# A nanobody against Mediator subunit 31

The target is Mediator of RNA polymerase II transcription subunit 31, from Archosauria.

Target sequence: METDDTGNRLRFQLELEFVQCLANPNYLNFLAQRGYFKDKAFVNYLKYLLYWKEPEYAKYLKYPQCLHMLELLQYEHFRKELVNAQCAKFIDEQQILHWQHYSRKRMRLQQALAEQQQQNNTSVK

Starting nanobody, numbered sequentially along the chain: QVQLVESGGGLVQAGGSLRLSCAASGYTSSIFAMGWFRQAPGKEREGVAAMLLFIGFTLYADSVKGRFTISRDKGKNTVYLQMDSLKPEDTATYYCAARMLIGGKPEYDHWGQGTQVTVSS

Backbone model:
Amino acid sequence: METDDTGNRLRFQLELEFVQCLANPNYLNFLAQRGYFKDKAFVNYLKYLLYWKEPEYAKYLKYPQCLHMLELLQYEHFRKELVNAQCAKFIDEQQILHWQHYSRKRMRLQQALAEQQQQNNTSVK
Amino acid sequence: QVQLVESGGGLVQAGGSLRLSCAASGYTSSIFAMGWFRQAPGKEREGVAAMLLFIGFTLYADSVKGRFTISRDKGKNTVYLQMDSLKPEDTATYYCAARMLIGGKPEYDHWGQGTQVTVSS
Repeated sequence: METDDTGNRLRFQLELEFVQCLANPNYLNFLAQRGYFKDKAFVNYLKYLLYWKEPEYAKYLKYPQCLHMLELLQYEHFRKELVNAQCAKFIDEQQILHWQHYSRKRMRLQQALAEQQQQNNTSVK
Repeated sequence: QVQLVESGGGLVQAGGSLRLSCAASGYTSSIFAMGWFRQAPGKEREGVAAMLLFIGFTLYADSVKGRFTISRDKGKNTVYLQMDSLKPEDTATYYCAARMLIGGKPEYDHWGQGTQVTVSS
């Protein structure tokens, strides 16, 4: 890696900003509707960006979920589905449902611990 | 393999404007980014502006934000640098650079010969 090249620093920032935009489903829908995913050169560029999965690059990512989107973008079926705005809505809903599931799981665990505490107190009496 | 030719440099008074252009020729289908760099005598080369050609995504050095604009012709590998509100400290040799993608891997940067921009008071 050429660390002394000022051109590499500007390129690094440009690619860092762009690869993180891929975490946004509405941006992916925008790119799909403009036909960018039909351009073989652009698809090859997305393959090139997979180097951001390497730990020395991934550590700079503020939105690491962009790597999951980037992996999905390697599949033609996913790229074609992104033209449909409902695909972007579905991706957003999956993220929301994941957070809701985690919250419910923690709440149930807390309830189970509270019931165990109440059961023990009743038994002593 | 790829040739980059800069043009549009010259002498201009402070507060004035110049427009640089960079035309890429040769095996241009693999160019995915182009940018402008500058080097003043006795100083390190610095990045000025860059663009991802496929989508027009841009980045600027803080020192030129609001004064310089990178742009391109549709369907061509030609980029421009519109330089407004020029200052004497913008005096430098300006270089065009391109990044290429071959076989899914990046190549080394390709550089033009440079064009001189001189801003006088």

Every structure and binding outcome here is computed, and nothing has been measured.

## Across the CDR loops

Problem: Round 1 makes G104L in the binder's CDR3. The starting design has no reliable placement on the target, so G104 has no known partners. What does adding a side chain do?

Solution: The mutation is predicted to impair binding, and the start remains the running best. The placement is still uncertain. Glycine may allow a loop shape that leucine resists, but no contacts are available to support this.

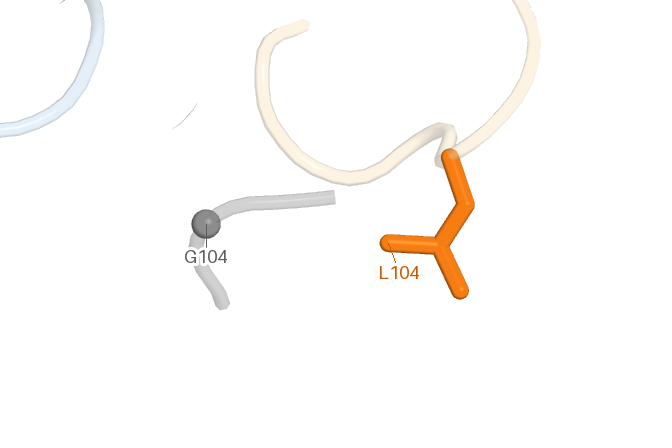
G104L with the old binder laid onto the new pose and no target residue near enough to draw; close-ups show the old side chain in gray, the new in orange and target residues in blue. Dashes in these pictures mark polar contacts in a single prediction; the discussion ignores those that don't recur across predictions.

Problem: Round 2 tries S29F in CDR1, where the serine's contacts are likewise unknown. How does an aromatic ring compare with a small polar group?

Solution: It is predicted to impair binding. The nanobody still finds no dependable position, so the cause remains open.

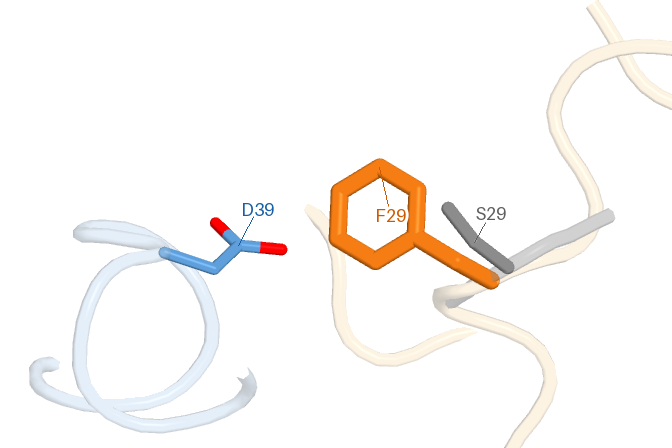
S29F near target D39, with the old binder laid onto the new pose.

Problem: Round 3 makes F32P, also in CDR1 and also without established partners. What follows from trading phenylalanine for a residue that constrains the backbone?

Solution: Predicted binding is essentially unchanged, and F32 stays. With neither design placed reliably, this says little about the ring's role.

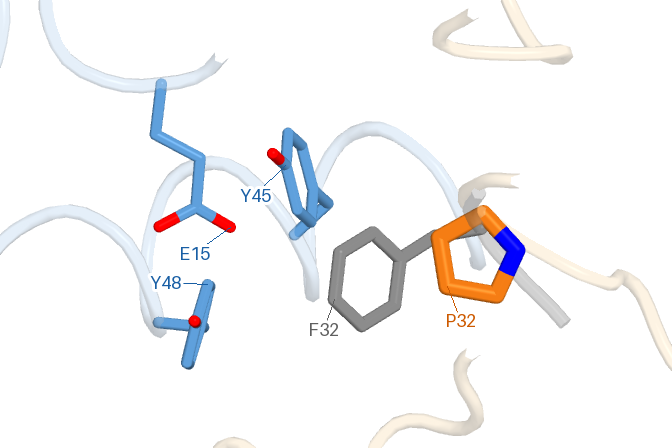
F32P with target E15, Y45 and Y48.

Problem: Round 4 moves to CDR2 with L52Y. The leucine cannot yet be assigned any contacts. How does a larger side chain with a hydroxyl fare?

Solution: Tyrosine is predicted to impair binding. Its size or polarity could be responsible, though the structure is too uncertain to tell.

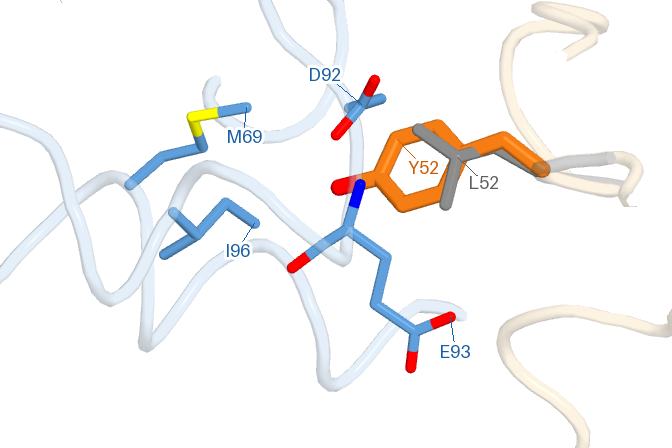
L52Y near target M69, D92, E93 and I96, with the old binder laid onto the new pose.

Problem: Round 5 makes F54P in CDR2, again with the old residue's partners unknown. What does proline do in this loop?

Solution: The mutation is predicted to impair binding, and no trustworthy interface emerges. Proline removes an aromatic surface and restricts the backbone, and either might matter.

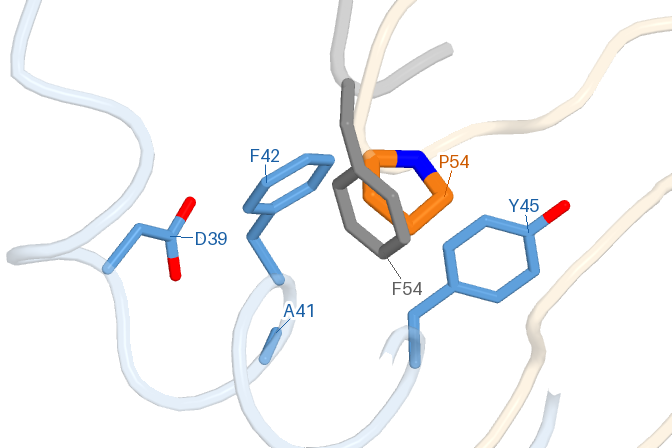
F54P with target D39, A41, F42 and Y45.

Problem: Round 6 returns to the unplaced CDR1 phenylalanine with F32L. Can one hydrophobic side chain stand in for another?

Solution: Leucine is predicted to impair binding, with the placement still unresolved. Since proline made little difference here, loss of the ring alone is an inadequate explanation.

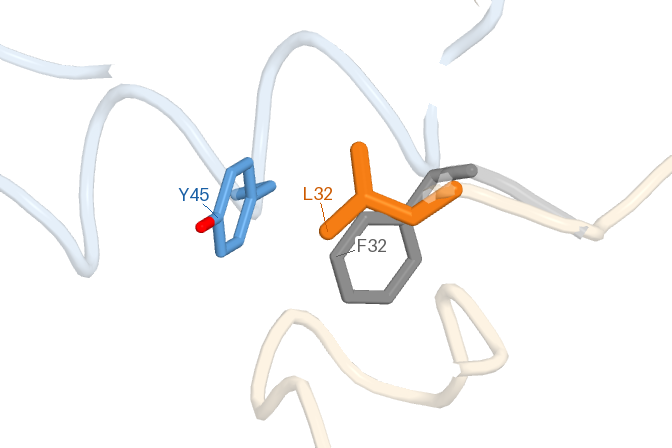
F32L near target Y45, with the old binder laid onto the new pose.

Problem: Round 7 makes F57Y in CDR2, at another residue whose contacts are undetermined. What is the effect of adding just a hydroxyl?

Solution: Even this small addition is predicted to impair binding. The position may prefer a purely nonpolar ring, but there is no dependable structure to show it.

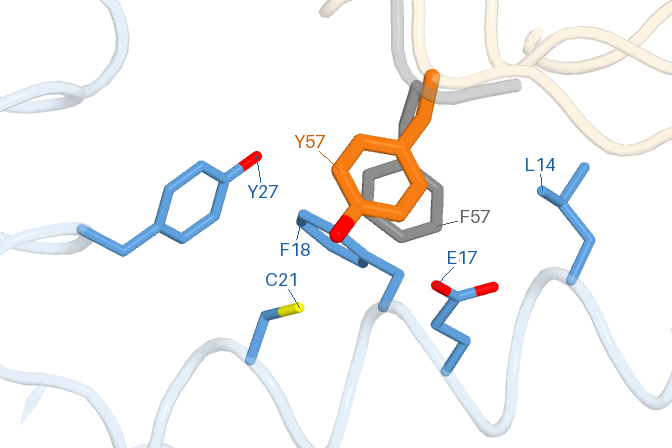
F57Y with target L14, E17, F18, C21 and Y27.

Problem: Round 8 makes R99Q in CDR3, where the arginine has no identifiable partner. What happens when a positive side chain becomes shorter and neutral?

Solution: The mutation is predicted to improve binding, and it joins the running best. The nanobody now has a credible placement, with Q99 against target R11. An arginine at 99 would plausibly repel that residue, whereas glutamine can sit beside it and accept a hydrogen bond.

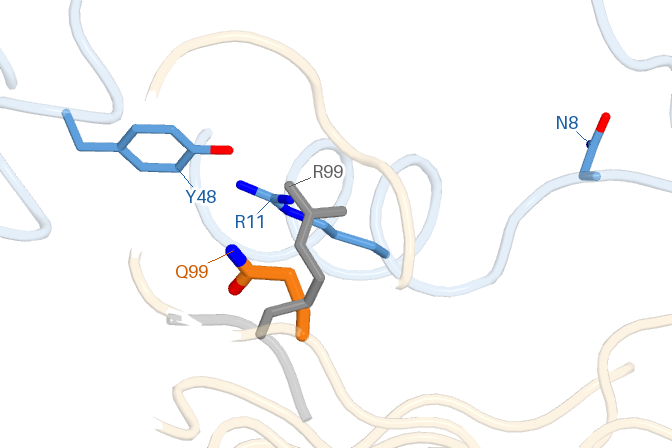
R99Q with target N8, R11 and Y48.

## CDR2 and the target's hydrophobic patch

Problem: Round 9 repeats L52Y, now alongside Q99. Binder L52 rests against target L14, F18 and Y45. How does tyrosine fare in this setting?

Solution: It is predicted to impair binding severely, so L52 stays. The nanobody loses its defined placement. Leucine probably fills a space among these hydrophobic residues that cannot take a longer, rigid ring with a polar tip.

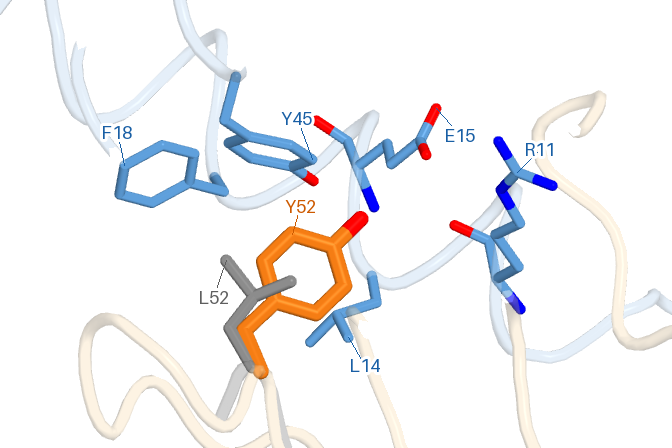
L52Y laid onto the earlier design's pose, with target R11, L14, E15, F18 and Y45.

Problem: Round 10 makes I55V in CDR2. The isoleucine touches target F18, Y36 and F42. What difference does one carbon fewer make?

Solution: Valine is predicted to improve binding greatly and is carried forward. V55 keeps those aromatic partners and adds target L31. Elsewhere, binder L101 gains target Y45, while binder L52 leaves target L14 and binder E107 loses a backbone hydrogen bond to target R11. The smaller side chain may let the loop settle more snugly into the patch, shifting the rest of the interface.

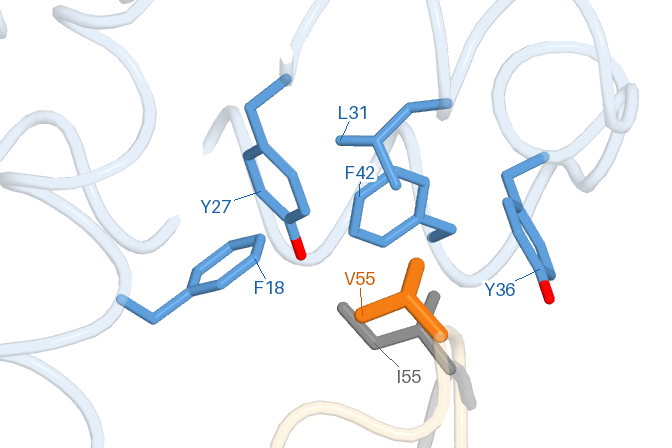
I55V with target F18, Y27, L31, Y36 and F42.

Problem: Round 11 makes F57Q. The binder's ring lies across target L14, E17, F18 and C21 on a helix. How does a flexible amide compare?

Solution: Glutamine is predicted to impair binding sharply, and F57 is retained. Q57 keeps only target F18. Binder L52 and L59 pick up target L14 and L10, respectively, but evidently cannot compensate. Together with the earlier tyrosine result, this suggests that the site wants a broad side chain without polar groups.

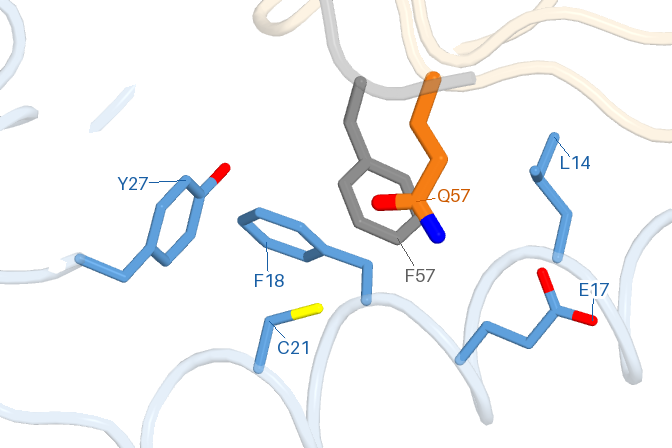
F57Q with target L14, E17, F18, C21 and Y27.

Problem: Round 12 makes L52A. In the running best, this leucine contacts target F18 and Y45. What does shrinking it to a methyl group do?

Solution: A large impairment of binding is predicted, and the placement becomes unreliable. Alanine probably leaves a gap between the target's rings. With tyrosine also disfavored, the position seems to need a particular size.

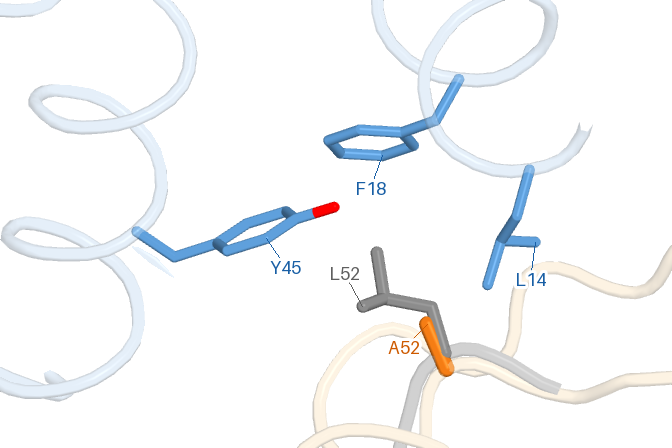
L52A laid onto the earlier design's pose, with target L14, F18 and Y45.

Problem: Round 13 makes F54S in CDR2. The phenylalanine sits against target A41, F42 and Y45. What does a small polar residue do there?

Solution: Serine is predicted to impair binding heavily, so F54 stays. S54 reaches only target F42. Serine and the earlier proline both lack the broad face that covers this stretch of helix, a likely reason that both fare poorly.

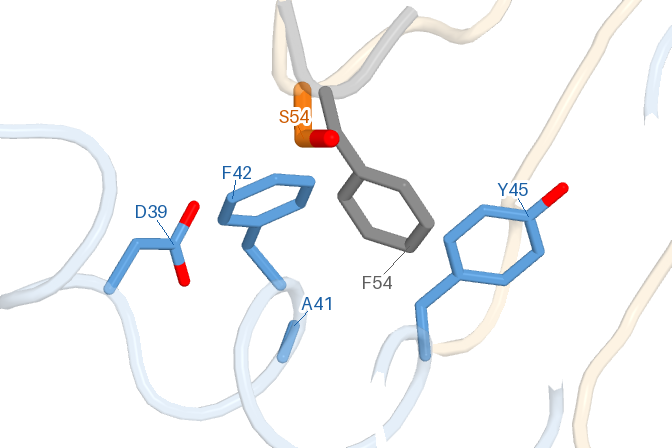
F54S with target D39, A41, F42 and Y45.

Problem: Round 14 tries L52E, at the leucine that meets target F18 and Y45. How does a charged side chain of similar bulk behave?

Solution: This mutation is predicted to impair binding severely, and the nanobody again has no clear position. Burying a carboxylate among aromatic rings would cost it its surrounding water. Taken together, the substitutions at 52 suggest that both leucine's shape and its nonpolar character count.

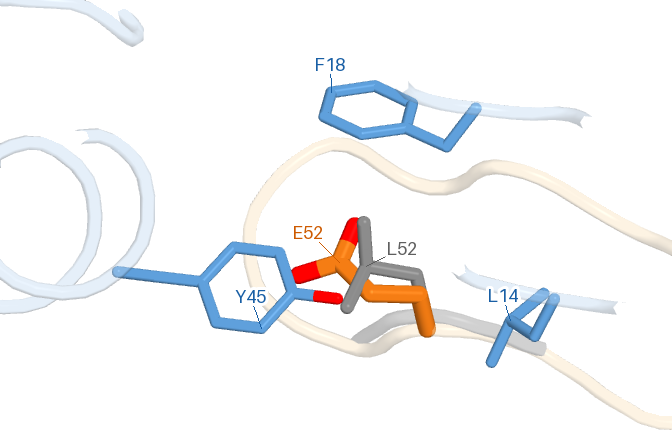
L52E laid onto the earlier design's pose, with target L14, F18 and Y45.

## CDR3, CDR1 and the neighboring target surface

Problem: Round 15 makes G104F in CDR3. The glycine only grazes target Y48. What comes of placing a ring here?

Solution: The ring is predicted to impair binding, and G104 remains. F104 does reach target N44 and K47, so the added contacts do not explain the result. Leucine was also unfavorable here, which suggests that the loop benefits from glycine's small size or backbone freedom.

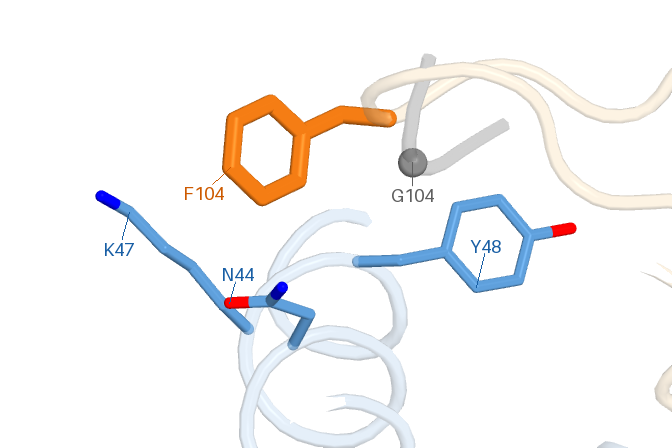
G104F with target N44, K47 and Y48.

Problem: Round 16 makes A33L in CDR1, where alanine just brushes target L14. What does a longer hydrophobic side chain do?

Solution: It is predicted to improve binding and enters the running best. L33 lies against target R11, and binder F32 now does too. CDR2 also rearranges: L52 trades target Y45 for L14, F57 trades target L14 for Y27, and V55 loses target L31. Leucine plausibly fills spare room along the nonpolar stem of the target's arginine, although so many shifts make a single cause hard to assign.

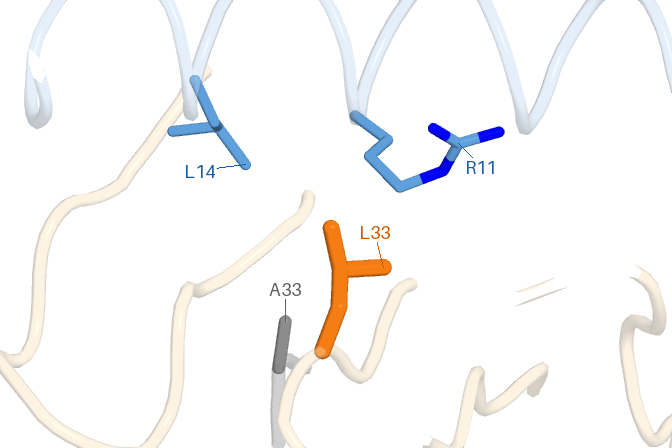
A33L with target R11 and L14.

Problem: Round 17 makes D109S in CDR3. The binder's aspartate lies close to target D4, another negative residue. How does serine change things?

Solution: Serine is predicted to improve binding and is kept. S109 forms a backbone hydrogen bond with target D4, and relief of charge repulsion probably allows this approach. Binder L33 gains target L14, while binder L52 and V55 recover target Y45 and L31, respectively. Meanwhile, binder F57 leaves target Y27, binder L59 leaves target L10, and binder Q99 loses its nonpolar contact with target R11.

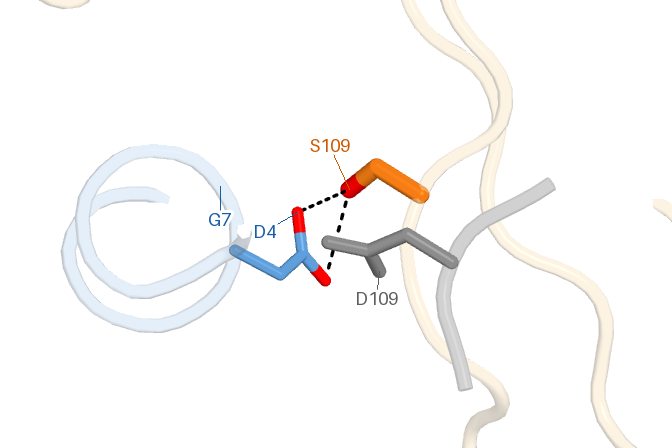
D109S with target D4 and G7.

Problem: Round 18 makes L101I in CDR3. The leucine leans on target Y45. Does it matter where the side chain branches?

Solution: Predicted binding stays about level, and the running best keeps L101. I101 makes only glancing contact with target Y45, which suggests that close packing by this residue contributes modestly.

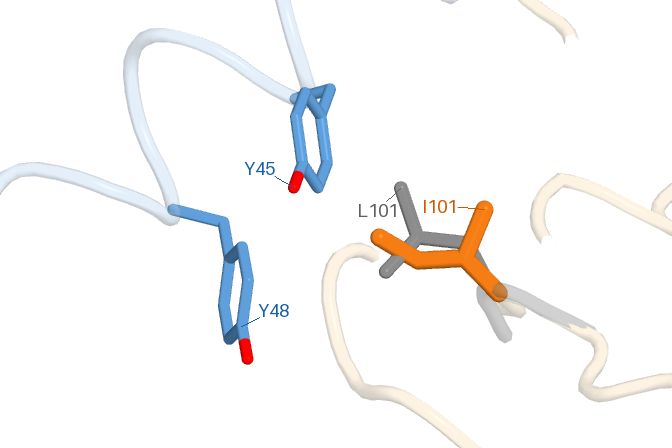
L101I with target Y45 and Y48.

## The whole interface

The best design overall comes from round 17 and carries A33L, I55V, R99Q and D109S. It is predicted to bind far better than the start, and its modelled interface is confidently defined.

Final nanobody: QVQLVESGGGLVQAGGSLRLSCAASGYTSSIFLMGWFRQAPGKEREGVAAMLLFVGFTLYADSVKGRFTISRDKGKNTVYLQMDSLKPEDTATYYCAAQMLIGGKPEYSHWGQGTQVTVSS

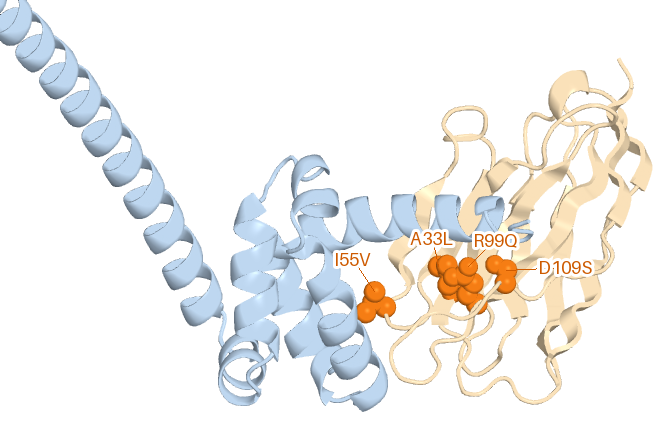
The whole final complex, with the target in pale blue, the binder in pale orange and the side chains that differ from the start as orange spheres.

The predictions favor a closely fitted, nonpolar CDR2 over the target's hydrophobic helical surface. Binder position 52 suits leucine, against target F18 and Y45. Position 54 suits phenylalanine, over target A41, F42 and Y45, as does position 57, over target L14, E17, F18 and C21. At 55, the compact valine is preferred to isoleucine among target F18, L31, Y36 and F42.

Around target R11, the predictions favor leucine at binder 33, which also reaches target L14, and neutral glutamine at 99, which hydrogen-bonds to target N8 and R11 in the final model. Near target D4, they favor uncharged serine at 109. Binder F32 and L101 add contact with target Y45, although 101 tolerates isoleucine. Binder F37, A50, L59, P106 and Y108 also touch the target, but their preferences are untested.

The predictions argue against like charges facing target R11 or D4, polar replacements at binder 52, 54 and 57, a much larger or smaller residue at 52, and bulky side chains at 104.